The target was a PD(D/E)XK endonuclease domain-containing protein from Paenibacillus apiarius.

Target sequence: MSLSQELQIGKAGEHLVCCDLITKGISAFLADQGLPYDVVIDDGVVGLKRVSVKTCTKKGSYGKAKEVYRFSLRSAKGACRAIRADSIDYVAFVFLDRRSVEYLPVSEITSPDGFLKQCIDFKSEGGTKYVIGKFSTI

Starting nanobody, numbered sequentially like the target: EVQLVESGGGLVQAGGSLRLFCAASGFTFPKHFDAWLRQAPGKRREWVALILSSGRTYYADSVKDRFTISRDNAKNTVSLQMNSLKPEDTAIYFCARLGPYTPPLWGQGTQVTVSS

Predicted complex (target, then binder):
């Protein structure tokens, strides 16, 4: 079985997250396949945390949304495409073209129905809630 | 409700051994992470050993080659064999389980005291 381009990009993002966290002194471990999270970390305070990794390769334009990094938070696993908020603690957003990562706690991106928002747009500069550089630490 | 209960702690002289047990009760998932962490007086809680559902293990440098984590899926227990104990191993030891769809589960902890 060969990896698709999408699977390889996702794998690259997971390794970048581990690299980013380890260089910041946070222990990080890749999770087994079949779990709703991709990385487990030790935050040094309350213990182990579950991290889902989402990777975007470049900016794009989507209708009126110009020059954004768009992340789909839908699960690629199982029949249910939405990710349950209680299955993870953080989402790591990988900007692969920038080799950088932003981290949001699940509480920042949960819909009232207990699932993650379906889509998050990041911009390079302010005027919006999700701006690159603002969430670079856990 | 699912609970984790640690046991096996106690007082031991330096160079001795102890085996900790963590019993999980209630509903279980087929895939999870199990871990032992410890907190010494005045220090942050630190991870000690992890075991993945695949059986792969990781150890903190401070305990490598002295401690062994193992899991018995039939009994739903996780254990930590601690050999060549040092006074700096004195801490409250906690087990933790990260499941696929539940918040992390934590035990209440068991005290290990290593005297010189």

Every structure here was modeled, and every verdict on binding is a prediction drawn from those models rather than a measurement.

The first trial swapped the binder's Phe33 to Ala and Leu50 to Phe. Checked in silico, the pair looked like a large downgrade. Phe33 had rested against the target's Val40 and Leu50 against its Phe29, but the variant could not be placed reliably. Shrinking one hydrophobic side chain while enlarging the other may have spoiled the fit, and the starting sequence remained the working design.

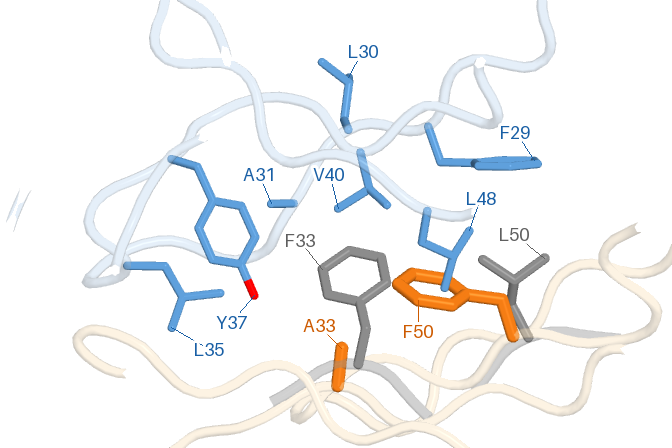
Phe33 to Ala and Leu50 to Phe near the target's Phe29 and Val40, with old side chains gray, new ones orange and target residues blue. These views use one predicted model apiece and draw its polar contacts as dashes; some don't hold up in repeat predictions, and the text doesn't count them.

Carrying Leu52 to Lys, Gly99 to Tyr and Pro103 to Leu, the binder was predicted to be much weaker than the working design. Leu52 had lain against the target's Asp32, while Gly99 and Pro103 only grazed the target around Arg50. No dependable complex emerged. Lysine might have complemented the aspartate, but replacing a glycine and a proline could have reshaped the CDR3 loop.

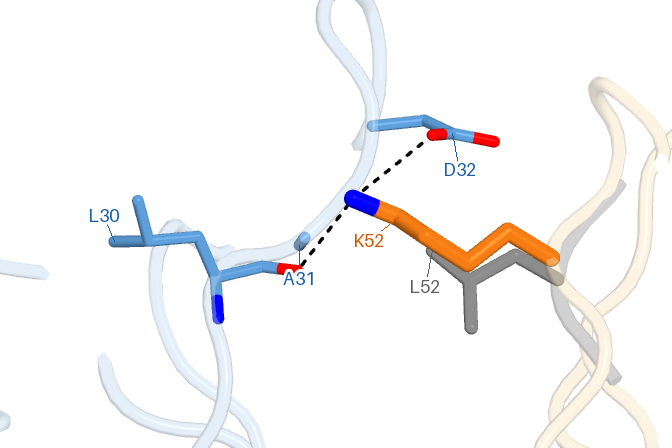
Leu52 to Lys beside the target's Leu30, Ala31 and Asp32.

After Ser53 to Trp, Gly99 to Ile and Tyr101 to Leu, the binder was expected to bind far more loosely. Ser53 had hydrogen-bonded to the target's Asp32 through both backbone and side chain, an arrangement a bulky indole would struggle to copy. Tyr101 had made only glancing contact. The variant's position was uncertain, so the loss could not be assigned to any one swap.

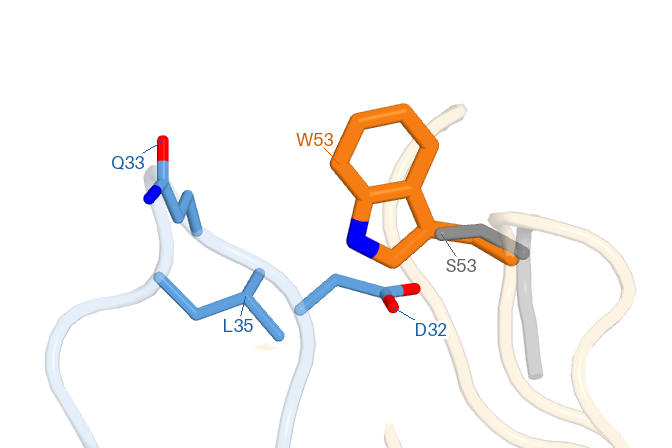
Ser53 to Trp beside the target's Asp32, Gln33 and Leu35.

Leu98 to Gly, Gly99 to Tyr and Tyr101 to Trp were checked together in silico and looked like a steep downgrade. Leu98 had nestled among the target's Val40, Leu48 and Arg50, with its backbone bonded to Tyr37. The modeling gave no trustworthy arrangement, but glycine would presumably have left that largely hydrophobic space empty.

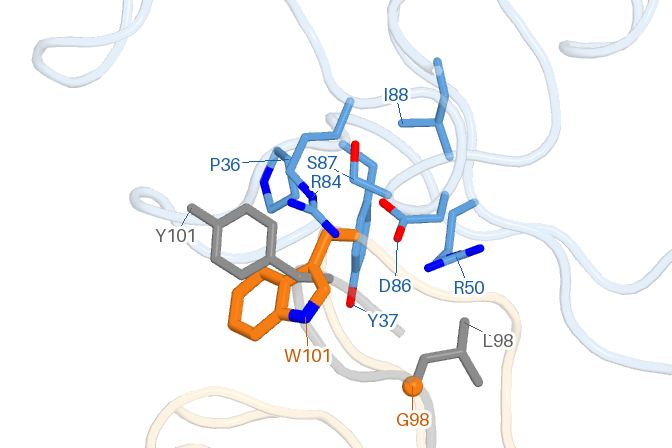
Leu98 to Gly and Tyr101 to Trp, laid onto the earlier design's pose, near the target's Tyr37, Arg50 and Asp86.

With Ser54 to Gly and Tyr101 to Ala, the binder was predicted to be weaker than the working design. Ser54 had supplied another pair of hydrogen bonds to the target's Asp32, and glycine lacks the hydroxyl for one of them. Alanine removed a ring that had skirted the target's Arg84, Asp86 and Ser87. Either loss could have mattered, and the new contacts remained unresolved.

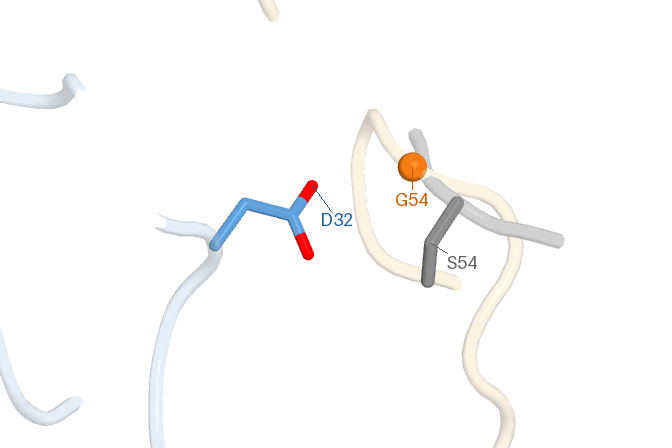
Ser54 to Gly beside the target's Asp32.

Following Ala35 to Gln, Gly99 to Ala and Thr102 to Tyr, predicted binding was much looser. Ala35 had sat at the edge of the target's Leu48, and the Thr102 backbone had bonded to its Arg50. The variant found no convincing placement. Every replacement of Gly99 had now accompanied a large predicted loss, suggesting little room or a special backbone shape there, although it never changed alone.

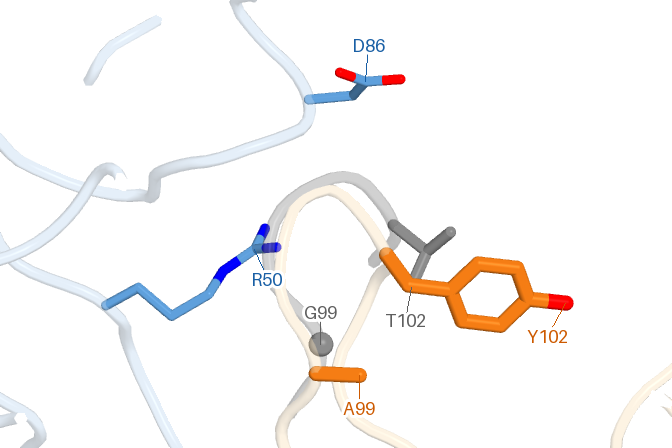
Thr102 to Tyr and Gly99 to Ala near the target's Arg50 and Asp86.

Checked in silico, Leu50 to Ile, Thr102 to Asn and Pro104 to Ile looked like an upgrade. Ile50 kept the contact with the target's Phe29, which the binder's Phe33 now reached too. Asn102 gave up the backbone bond to the target's Arg50, but Ile104 pressed against that arginine and Leu48, which proline had only brushed. Added nonpolar contact plausibly outweighed the lost bond, and this variant became the working design.

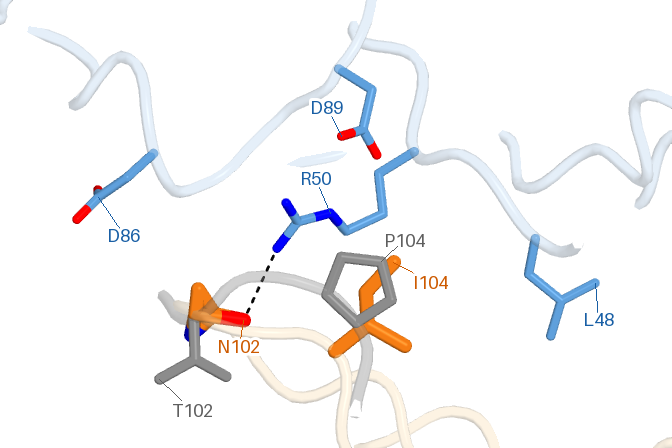
Pro104 to Ile and Thr102 to Asn near the target's Leu48, Arg50 and Asp86.

Carrying Ile50 to Leu and Tyr101 to Asn, the binder was expected to be weaker than the new working design. Leu50 touched the target's Phe29 and Leu48, and Ser53 regained a hydrogen bond to Asp32, but the binder's Phe33 lost Phe29. Asn101 made even less contact than tyrosine had. With gains and losses mixed, the contacts offered no clear explanation.

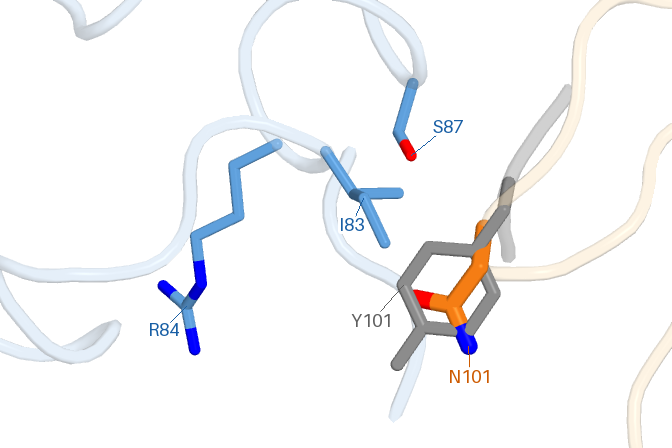
Tyr101 to Asn near the target's Ile83, Arg84 and Ser87.

After Ile50 to Leu, Asn102 to Ser and Ile104 to Pro, the binder was predicted to bind more loosely. Ser102 restored the backbone bond to the target's Arg50, but Pro104 fell away from Leu48 and Arg50. The binder's Phe33 again lost the target's Phe29, and Pro100 lost its Leu35. This near return to the starting sequence supported the inference that at least one of the isoleucines was useful.

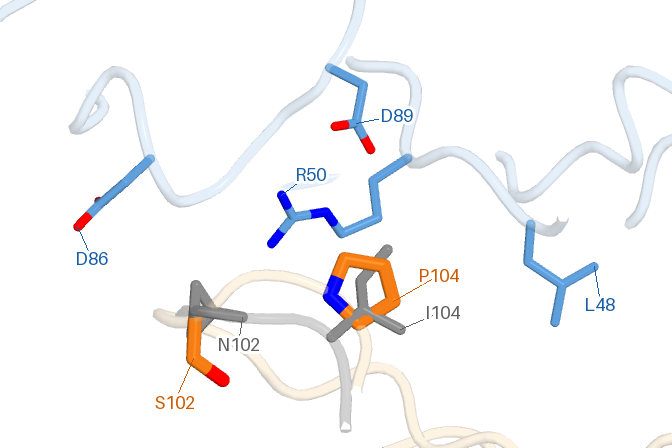
Asn102 to Ser and Ile104 to Pro near the target's Leu48, Arg50 and Asp86.

Asn102 to Asp, checked alone in silico, looked like an upgrade. Asparagine had hovered near the target's Arg50 and Asp86. Aspartate formed a salt bridge with Arg50 and settled against Asp86, backbone hydrogen-bonded to backbone, although the binder's Pro100 lost touch with the target's Leu35. Since the two side chains are almost the same shape, the new charge was the likely source of the gain. Asp102 joined the working design.

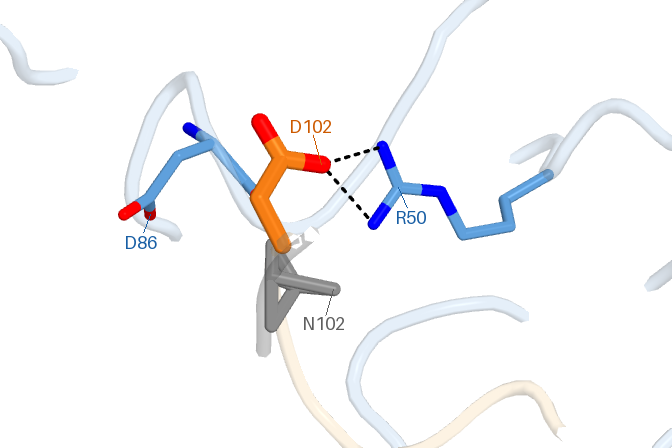
Asn102 to Asp beside the target's Arg50 and Asp86.

Bearing Ala35 to Leu, Pro100 to Glu and Ile104 to Val, the binder was predicted to be far weaker than the working design. Its Leu35 and Val104 both met the target's Leu48, and Glu100 lay along the target's Leu35 and Pro36. However, position 104 left Arg50, Leu98 lost its backbone bond to Tyr37, and Trp47 and Leu52 each shed a contact. Even with a new salt bridge from the binder's Arg45 to the target's Asp42, the interface seemed to have shifted unfavorably.

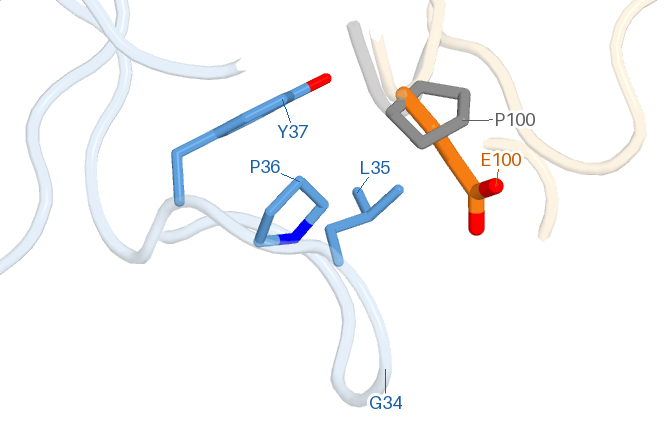
Pro100 to Glu near the target's Leu35, Pro36 and Tyr37.

After Phe33 to Tyr, Ser54 to Arg and Asp102 to Tyr, computed binding was far looser. No reliable structure resulted, but the swaps altered three separate contact sites. They put a hydroxyl near the target's nonpolar Phe29 and Val40, replaced a compact partner of its Asp32 with a long one, and removed the charge that paired with its Arg50.

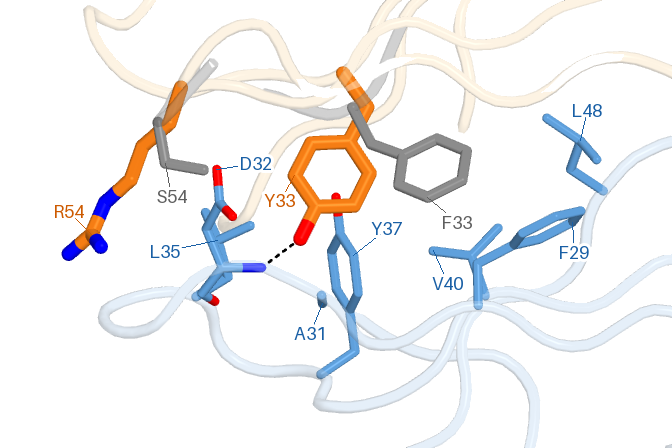
Phe33 to Tyr and Ser54 to Arg near the target's Phe29, Asp32 and Val40.

An in silico check of Phe33 to Leu, Leu98 to Phe and Asp102 to Gln pointed to a large downgrade. Leu33 kept the target's Val40 but not Phe29, while Phe98 kept Leu48 and Arg50 but not Val40. Neutral Gln102 lost both the salt bridge and the backbone bond to the target's Asp86, and the binder's Trp47 lost its bond to Asp42. The result fitted a preference for charge at 102, though the poorer nonpolar fit may also have contributed.

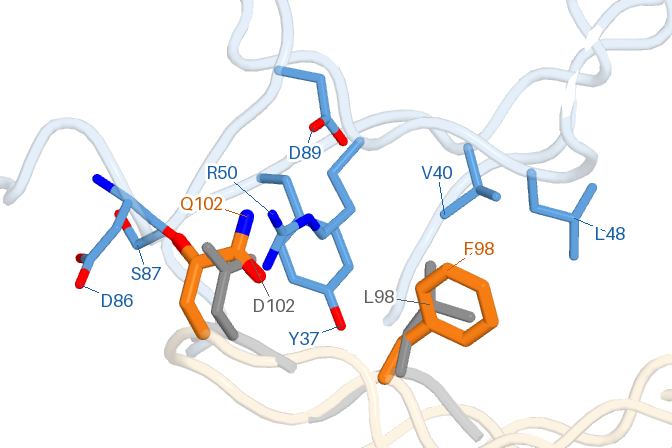
Leu98 to Phe and Asp102 to Gln near the target's Val40, Leu48, Arg50 and Asp86.

Carrying Leu52 to Tyr, Leu98 to Gln and Tyr101 to Phe, the binder was expected to be much weaker than the working design. Leu52 had covered the target's Ala31 and Asp32, and Tyr101 had by now settled against its Arg84, Asp86 and Ser87. The variant could not be positioned with confidence. A polar amide beside the target's Val40 and Leu48 was one plausible cause.

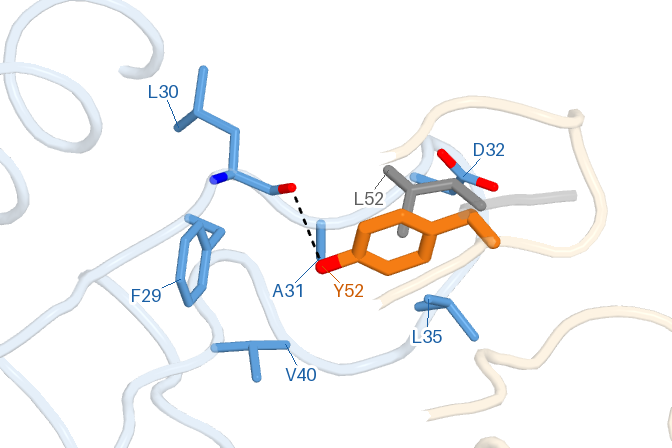
Leu52 to Tyr near the target's Phe29, Ala31 and Asp32.

After Phe33 to Leu, Ile50 to Arg and Ser54 to Ala, the binder was predicted to bind much more loosely. Both Leu33 and the new arginine touched the target's Phe29, but position 33 lost Val40, and Ala54 held Asp32 by its backbone alone. The binder's Trp47 also lost hydrogen bonds to the target's Ser27 and Asp42. New contacts from the binder's Arg45, Pro100 and Ile104 apparently did not compensate.

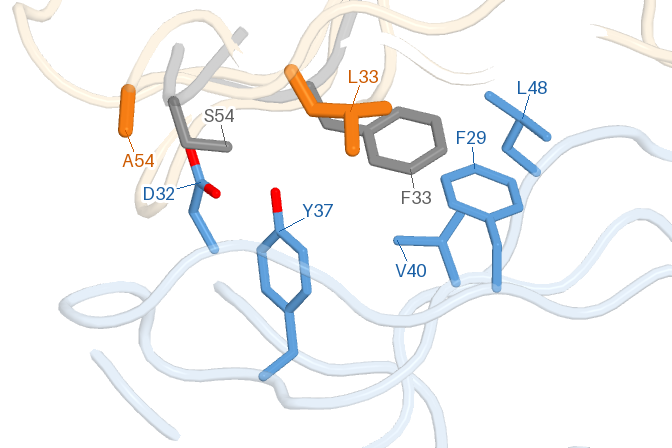
Phe33 to Leu and Ser54 to Ala near the target's Phe29, Asp32 and Val40.

Checked in silico, Lys31 to Tyr, Ser54 to Leu and Pro100 to Ile looked like a severe downgrade. Lys31 and Pro100 had rested on the target's Leu35 and Pro36, respectively. The new geometry was uncertain, but leucine, like the other replacements for Ser54, could not have offered a small hydroxyl-bearing side chain to the target's Asp32.

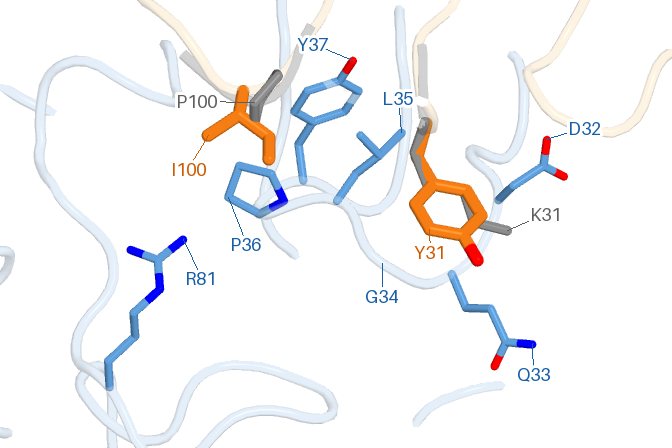
Pro100 to Ile and Lys31 to Tyr near the target's Gln33, Leu35 and Pro36.

With Phe33 to Ile and Ile50 to Thr, the binder was predicted to be stronger than the working design. Position 33 moved from the target's Phe29 and Val40 to its Ala31 and Leu35, while Thr50 stayed against Phe29. The binder's Trp106 gained contact with the target's Gly47, and Trp47 lost its hydrogen bond to Ser27. The two smaller, beta-branched side chains may have let the surfaces fit more closely, though their contributions were not separated. Both were kept.

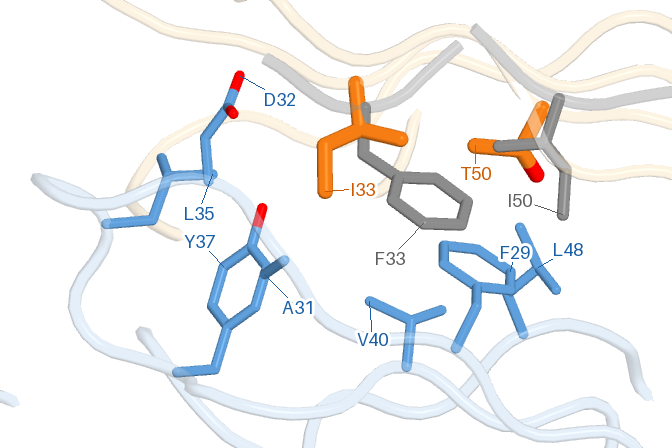
Phe33 to Ile and Ile50 to Thr near the target's Phe29, Ala31, Leu35 and Val40.

That variant was the best overall, combining Ile33, Thr50, Asp102 and Ile104 in a confidently modeled complex, and it was predicted to bind far better than the starting nanobody.

Final sequence: EVQLVESGGGLVQAGGSLRLFCAASGFTFPKHIDAWLRQAPGKRREWVATILSSGRTYYADSVKDRFTISRDNAKNTVSLQMNSLKPEDTAIYFCARLGPYDPILWGQGTQVTVSS

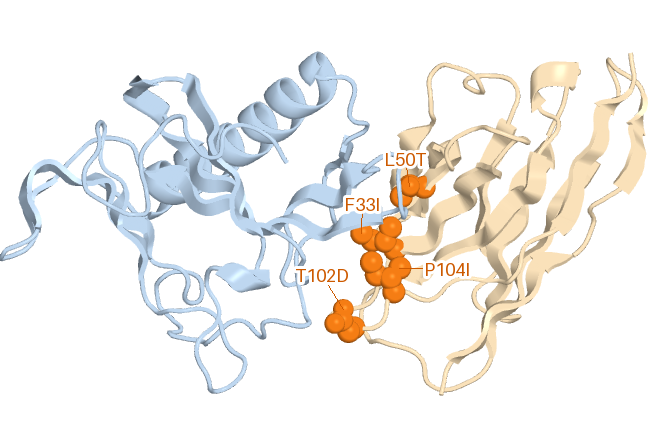
The whole final complex, with the target pale blue, the binder pale orange and side chains that differ from the start as orange spheres.

The predictions favored a binder that covered the target's hydrophobic strand residues and added polar contacts at their edges. The target's Phe29 was met by Trp47, Tyr58 and a compact, beta-branched residue at 50, while Ile33 covered its Ala31 and Leu35. Leu98 occupied the space among the target's Val40, Leu48 and Arg50, with Ile104 also against that arginine. The clearest single preference was for aspartate at 102, which paired with the target's Arg50 despite the nearby like charge of Asp86. At the target's Asp32, the models favored Leu52 alongside the small hydrogen-bonding Ser53 and Ser54. Gly99 and Pro100 finished with backbone bonds to the target's Tyr37 and Ser87.

The predictions disfavored replacing Gly99, Leu98 or Ser54, enlarging Ala35, putting a bulky residue at 50, and removing the charge at 102. Most of those warnings came from combined swaps, so they are less certain than the predicted benefit of Asp102.